# A nanobody against a Streptomyces DUF4097 protein

The target is a DUF4097 family beta strand repeat-containing protein from Streptomyces, possibly a single domain of it.

Target sequence: MAAETSSGAIDLTPAAAQSVRAKTSNGSITVTVPKAHYRVSAETSNGDKHLGVVQDPAGRYRLDLTTSKGDITAKTA

Starting nanobody, numbered sequentially along the chain: QVQLQESGGGLVQAGGSLRLSCAAAGRTSSILWQGWFRQAPGKEREFVGTMNMRSGSIYYADSVKGRFIISRDNAKNTVYLQMNSLKPEDTAVYYCAADGEDSFSGGPYDYWGQGTQVTVSS

Modelled complex:
């Protein structure tokens, strides 16, 4: 699943565990995912990261979440 | 496409050191994760350590923390595994693995090298 914008918040809630890519420049990113092991790459220049998923560098699914201004939240459903 | 080639394996005495190299070729700018796995005879392949190529964050399996160091040379598109204080239980085939932005769903890592043998004798 992928979403990209130049501005605005991204809010994704996939029904099944899967890799997610979300990129914006001005806005917060929220992803709500099923419980699974995720390889998390979350980057923001001017925001906080709230990562409430199981982070596993050997995990099956990738969360690739990038913004410049805004918070990044990854949580389980 | 990404191609990975490991090198630097060999025979070493317990307590010794080796440095493995993993050179990447092809669409190397798409690599987000590049790391190391190993497989000993009769065992499942296990995670050793990996680097997030965007942030530079490095993660290790508990069994190698403090002994193994991952580093990179971006000019050579190469990731290294410095293995120190080697033990006989570190004997395995070591595989380089990478995952990129164009990774397909369902798999942990999409690209794998052929492996390099590391043997630690007592």
């Amino acid at each position: 699943m992928a979403a990209e914008t130049s501005s605005g918040a991204i809010d994704l809630t996939p029904a099944a565990a899967q890799s997610v890519r979300a990129k914006t420049s001005n806005g917060s990113i929220t992803v709500t995912v099923p419980k699974a092991h995720y390889r998390v790459s979350a980057e923001t220049s001017n925001g906080d990261k709230h990562l409430g998923v199981v982070q596993d560098p050997a995990g099956r699914y990738r969360l690739d979440l990038t913004t410049s201004k805004g918070d990044i939240t990854a949580k389980t459903a | 496409q990404v191609q990975l080639q490991e090198s630097g394996g060999g025979l070493v005495q317990a307590g010794g050191s080796l440095r493995l190299s993993c050179a990447a070729a092809g669409r190397t700018s798409s690599i987000l994760w590049q790391g190391w796995f190993r497989q000993a005879p009769g065992k499942e392949r296990e995670f050793v350590g990996t680097m997030n190529m965007r942030s530079g964050s490095i993660y290790y399996a508990d069994s190698v923390k403090g002994r193994f160091i991952i580093s990179r040379d971006n000019a050579k598109n190469t990731v290294y595994l410095q293995m120190n204080s080697l033990k006989p239980e570190d004997t395995a085939v070591y595989y380089c693995a990478a995952d990129g932005e164009d990774s397909f769903s369902g798999g942990p890592y999409d690209y794998w090298g052929q492996g390099t043998q590391v043997t630690v004798s007592s």

All structures and outcomes here come from computation, and none from measurement.

## The CDR3 loop

The model suggests that the binder replacement D110E leaves affinity for the target higher than before. The acidic side chain grows by one methylene, but neither version holds a steady contact with the target, so the contacts do not explain the gain. This mutant becomes the parent sequence, the best design so far and the basis for the next replacement.

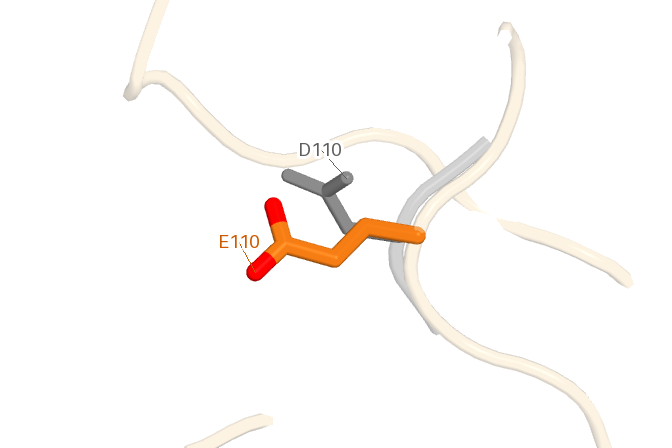
D110E, with the old side chain in gray and the new one in orange; target residues, blue in these close-ups, are too distant to appear. The close-ups each come from a single predicted structure, whose polar contacts are dashed; the discussion ignores those that don't recur across predictions.

For the S103N variant, binding to the target probably deteriorates. Serine only grazes target S19, whereas the asparagine residue hydrogen-bonds through its backbone to target R62, and neighbouring loop residues gain contacts too. However, binder L32 and T50 lose their packing on target R62 and P57, which may outweigh these gains. The parent stands.

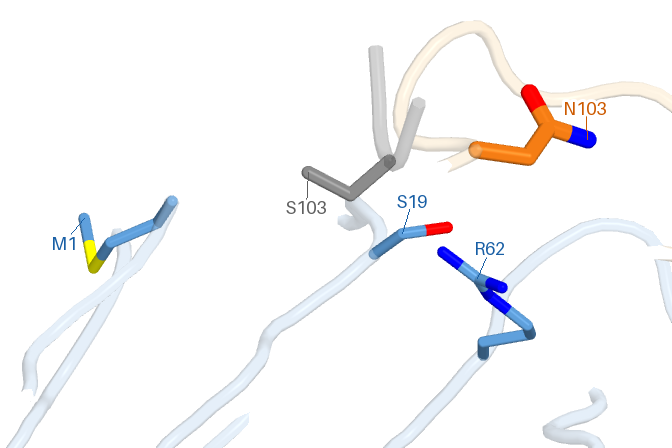
S103N beside target M1, S19 and R62.

F104L is predicted to push binding downward. Phenylalanine brushes target M1 and Q18, while leucine packs on target S19. Binder D102 gains a salt bridge with target R21, but binder E101 comes close to target D64. Repulsion between these acids may be the cost, and the replacement is dropped.

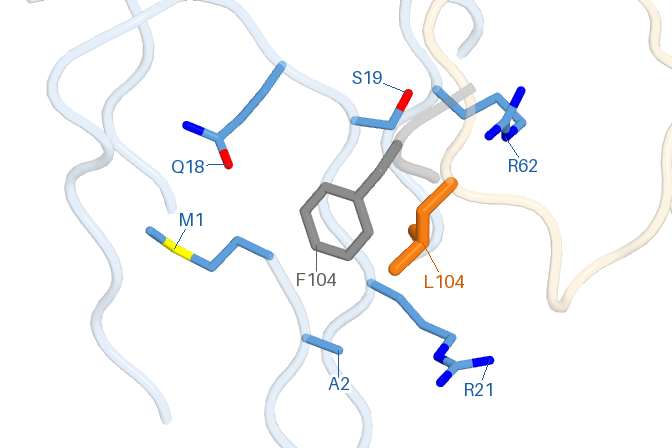
F104L among target Q18, S19, R21 and R62.

The computed effect of E101Q on target engagement is a reduction relative to the parent. Glutamate and glutamine both make only glancing contact with target R21 and R62, and binder S103 gains a backbone hydrogen bond to the latter. Losing a negative charge near arginines could matter in this loop arrangement, though the contacts show no clear cause. The parent is unchanged.

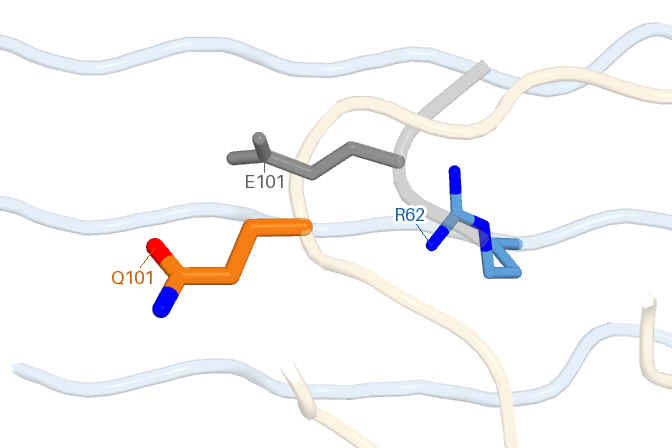
E101Q beside target R62.

The mutant combining E101Q, S103N and G106N has enhanced predicted binding. G106 has no steady contact, but N106 hydrogen-bonds to target S19, including its backbone, and packs on target Y61. An amide suits such a polar site because it both donates and accepts hydrogen bonds. Binder Q101 remains peripheral, N103 bonds through its backbone to target R62, and binder D102 and F104 engage target R21, although binder L32 loses its packing.

Since the first two replacements each rank lower alone, G106N is a plausible source of the gain, but it is never tested separately and may need its partners. All three enter the parent sequence.

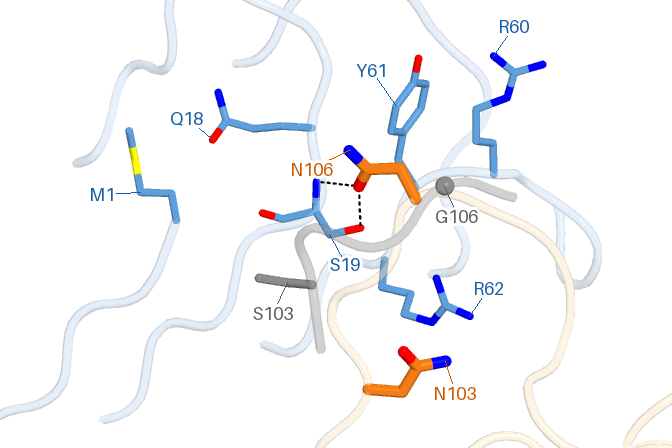
G106N and S103N with target S19, R60, Y61 and R62.

## CDR2 and CDR3 across the target's strands and loops

The model suggests that S55G, N106P and Y109F together leave affinity far lower than before. Binder position 55 stays at the fringe of target E43. Proline packs on target R60 and Y61 but gives up the hydrogen bonds to target S19. F109 still packs on target R39, yet has no hydroxyl to bond with the backbone of target P57. Either polar loss could contribute, and the mutant is discarded.

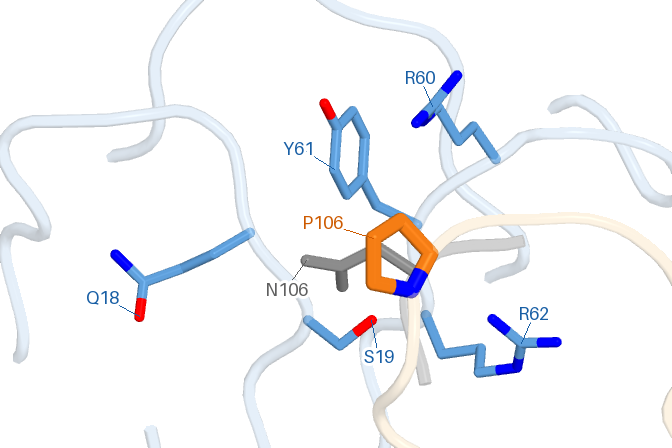
N106P with target S19, R60 and Y61.

For the S55R variant, binding probably weakens. Where serine hardly reaches target E43, arginine packs against it and forms a salt bridge, but also approaches the positive charge of target K49. That repulsion, along with the cost of ordering a long side chain, may cancel the benefit. The parent keeps serine.

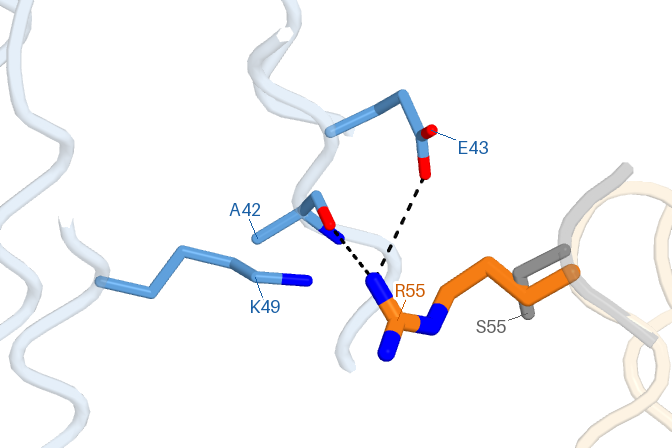
S55R near target E43 and K49.

Basically, D99T pushes predicted binding sharply downward. Binder D99 forms salt bridges with target R39 and R62, and with threonine the complex cannot be modelled reliably. A neutral hydroxyl is presumably a poor substitute for a carboxylate between arginines, so aspartate stays.

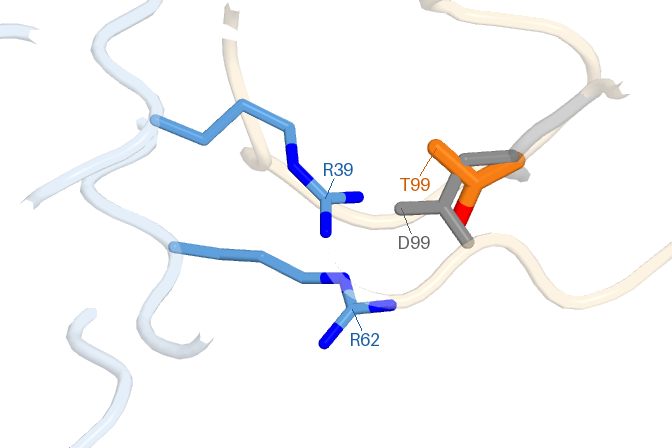
D99T, laid onto the parent's pose, with target R39 and R62.

With P108G, modelled target engagement is reduced relative to the parent. The proline backbone bonds to target R62, whereas glycine bonds to the backbone of target R60. Binder S105 and G107 also lose backbone hydrogen bonds to target R62 and R39, respectively. The rigid ring may help hold the loop in its binding shape, and it is retained.

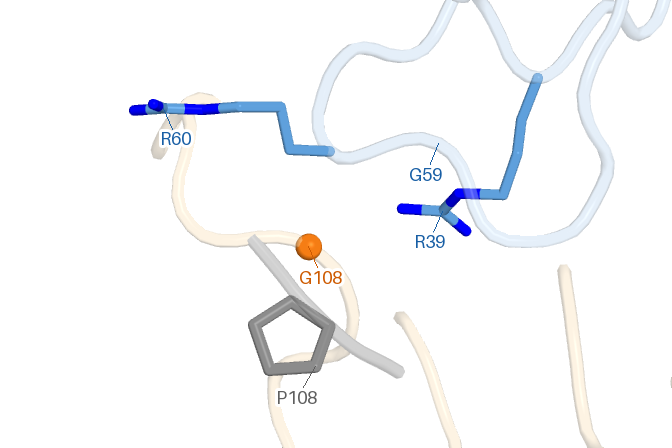
P108G beside target R39, G59 and R60.

The mutant carrying T50I, Y59R and N106K has greatly diminished predicted binding. In the parent, binder T50 and Y59 pack on target P57, and N106 hydrogen-bonds to target S19. The mutant has no dependable pose, so its contacts are unknown. Adding positive charge against an arginine-rich surface is a plausible liability, but no single replacement can be blamed, and none is kept.

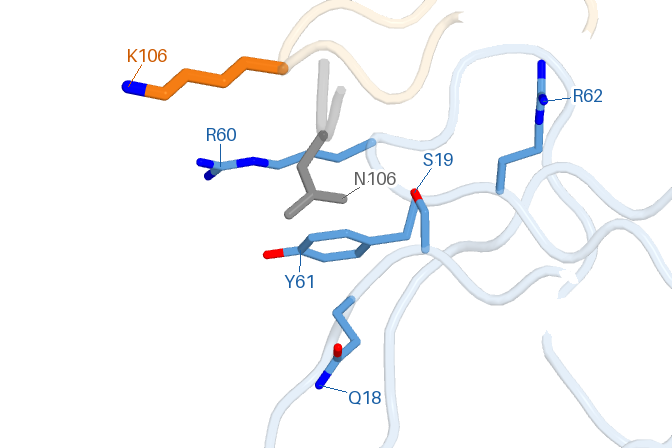
N106K with target S19, R60, Y61 and R62.

## Around target R39, R62 and R21

The model suggests that D99I leaves affinity far below the parent's. Isoleucine cannot reproduce the salt bridges to target R39 and R62, and again no reliable complex emerges. Polar and hydrophobic substitutes fare alike, which points to the lost charge, although both are also beta-branched and might strain the loop. D99 remains.

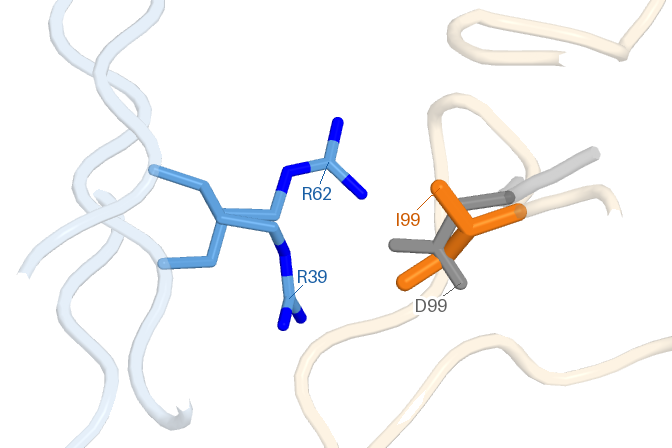
D99I with target R39 and R62.

For the variant with N52Q, S105N and Y109F, binding probably deteriorates severely. In the parent, binder N52 hydrogen-bonds to target S41, the S105 backbone to target R62, and Y109 to the backbone of target P57. Two larger side chains and a missing hydroxyl could upset this arrangement, but the pose is too uncertain to show how. The parent stands.

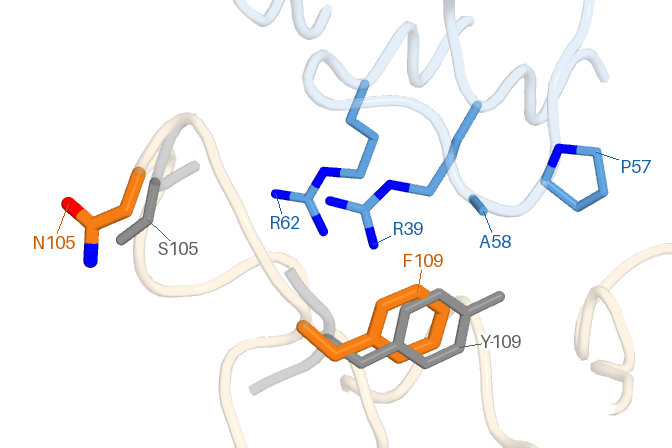
Y109F and S105N with target R39, P57, A58 and R62.

Together, N52S, N103Y and F104W push computed binding steeply downward. Tryptophan spreads over target S19, V20, R21, R62 and D64, where phenylalanine packs only on R21. Yet the shorter S52 loses the hydrogen bond to target S41, Y103 loses the backbone bond to target R62, and binder D102 loses its salt bridge with target R21. Broader packing apparently fails to repay these polar losses, and the mutant is set aside.

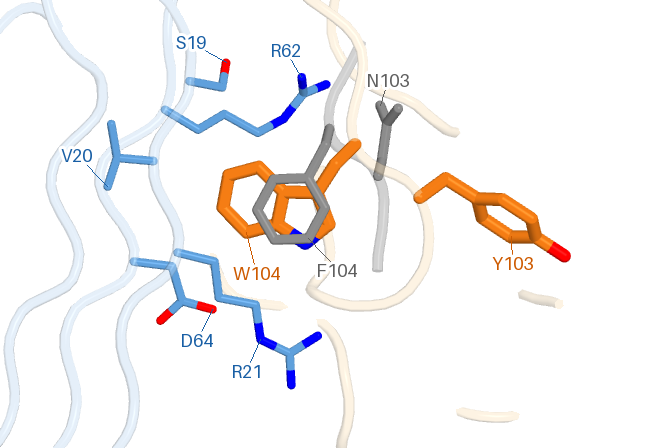
F104W and N103Y with target S19, V20, R21, R62 and D64.

The predicted effect of Y109W on target engagement is a large reduction. Like tyrosine, tryptophan packs on target R39 and hydrogen-bonds to the backbone of target P57, while binder G107 loses its bond to the backbone of target R60. The larger ring may displace the loop, though the contacts hardly account for so great a fall. Tyrosine stays.

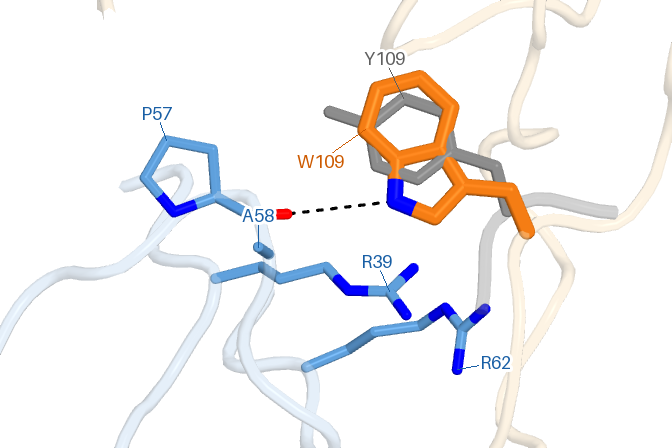
Y109W with target R39, P57, A58 and R62.

In the mutant with W33F, Q101N and D102F, modelled binding is strongly diminished. The smaller ring at binder position 33, in CDR1, still packs on target R39 but no longer on V40. N101 gains a backbone bond to target R21, while F102 trades the salt bridge with that arginine for a backbone bond to target R62. Binder G107 and P108 lose their own bonds to R62. These losses may add up, and none of the replacements is adopted.

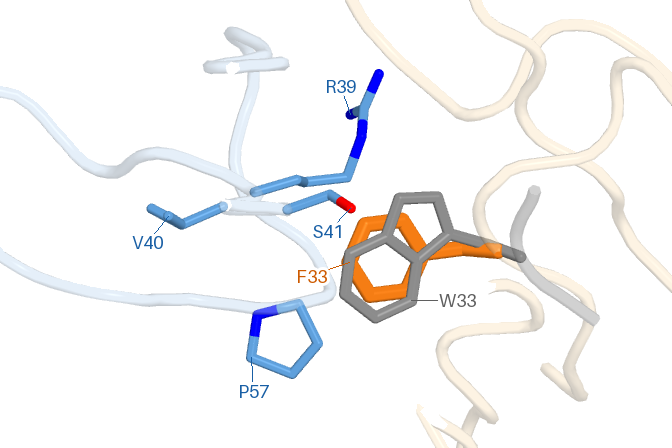
W33F with target R39, V40, S41 and P57.

The model suggests that Y109R leaves affinity much lower than before. Arginine preserves the hydrogen bond to the backbone of target P57, but puts a positive charge where an aromatic ring packs on target R39. Binder N52 and D102 also lose their links to target S41 and R21. Repulsion probably compounds the loss of tyrosine's fit, and the parent is unchanged.

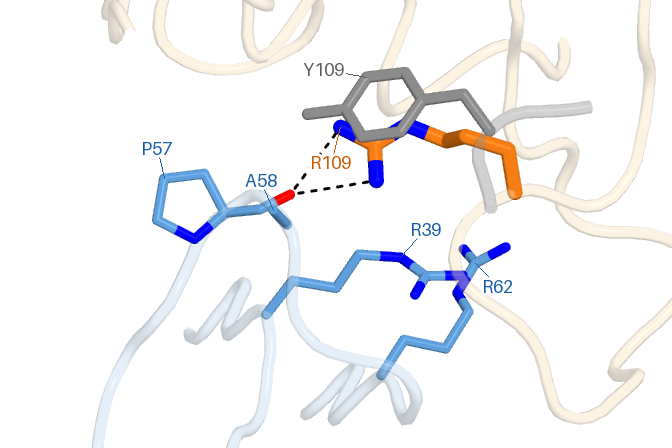
Y109R with target R39, P57, A58 and R62.

For the F104M variant, binding probably improves. Phenylalanine packs on target R21, while methionine lies along target S19, V20 and R21. Binder N106 gains packing on target Q18, although T50 and G107 lose contacts with target P57 and R39. A flexible, unbranched chain may follow this surface better than a ring or the branched leucine, though leucine is tested in an earlier parent. F104M joins the parent sequence.

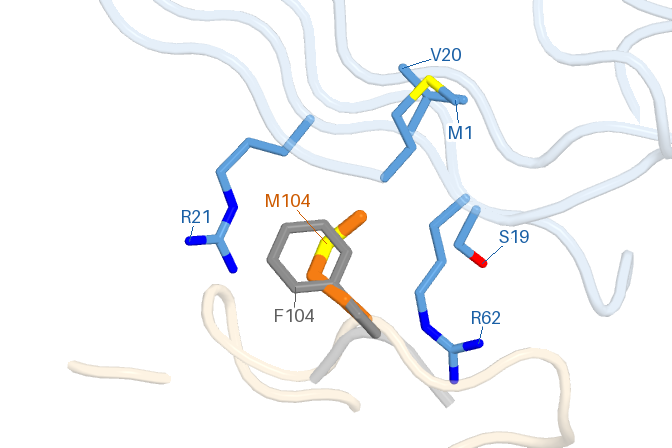
F104M with target S19, V20, R21 and R62.

S55T, G107S and Y109W together are expected to push binding far downward. T55, like serine, only skims target E43. Binder G107 bonds through its backbone to target R60 and R62, whereas S107 holds no steady contact, perhaps because the turn needs glycine's freedom. W109 packs on target R39 but loses the bond to target P57. Y109W is already costly alone in the previous parent, so the share of the others is unclear. The mutant is dropped.

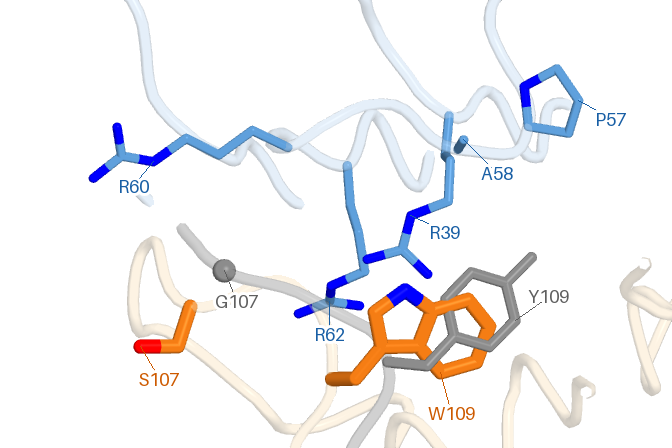
Y109W and G107S with target R39, P57, R60 and R62.

## What the target asks of a binder

The best design carries E101Q, S103N, F104M, G106N and D110E. It is predicted to bind far better than the starting nanobody, with a confidently modelled interface.

Final sequence: QVQLQESGGGLVQAGGSLRLSCAAAGRTSSILWQGWFRQAPGKEREFVGTMNMRSGSIYYADSVKGRFIISRDNAKNTVYLQMNSLKPEDTAVYYCAADGQDNMSNGPYEYWGQGTQVTVSS

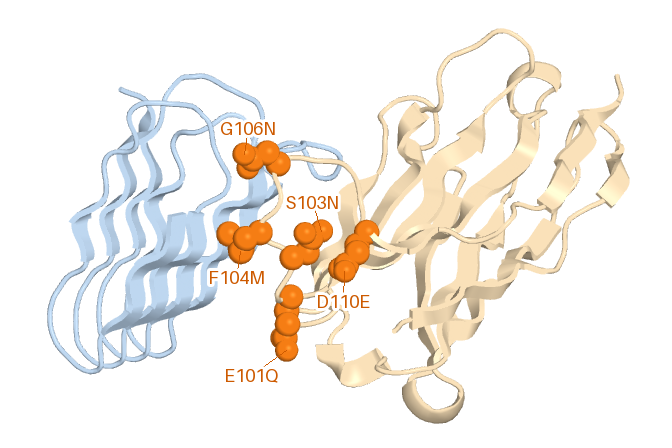
The final complex, with the target in pale blue, the binder in pale orange and the side chains that differ from the start as orange spheres.

The predictions favor a binder whose CDR3 answers the target's arginines. Position 99 needs aspartate against target R39 and R62, and position 109 needs tyrosine, which packs on target R39 and bonds to the backbone of target P57. Single replacements at either site are very costly. Between them, the favored loop has an acid at 102 for target R21, a flexible hydrophobic methionine at 104, and asparagine at 106 for target S19, accompanied by Q101 and N103. G107 and P108 appear to shape a backbone that bonds to target R60 and R62. Glutamate is preferred to aspartate at 110, for no evident structural reason.

Outside CDR3, binder W33 packs on target R39 and V40, and binder F37, F47 and Y59 cover the target's P57–A58 loop. Binder N52 bonds to target S41, and binder R54 pairs with target D64. These roles rest on the modelled structure, as none of these positions is varied alone.

The predictions argue against removing the charge at 99, placing arginine near target R39 or K49, enlarging the ring at 109, and loosening the loop at 108. They also warn that a new contact can cost others elsewhere, and that replacements unfavorable alone may belong to a favorable combination.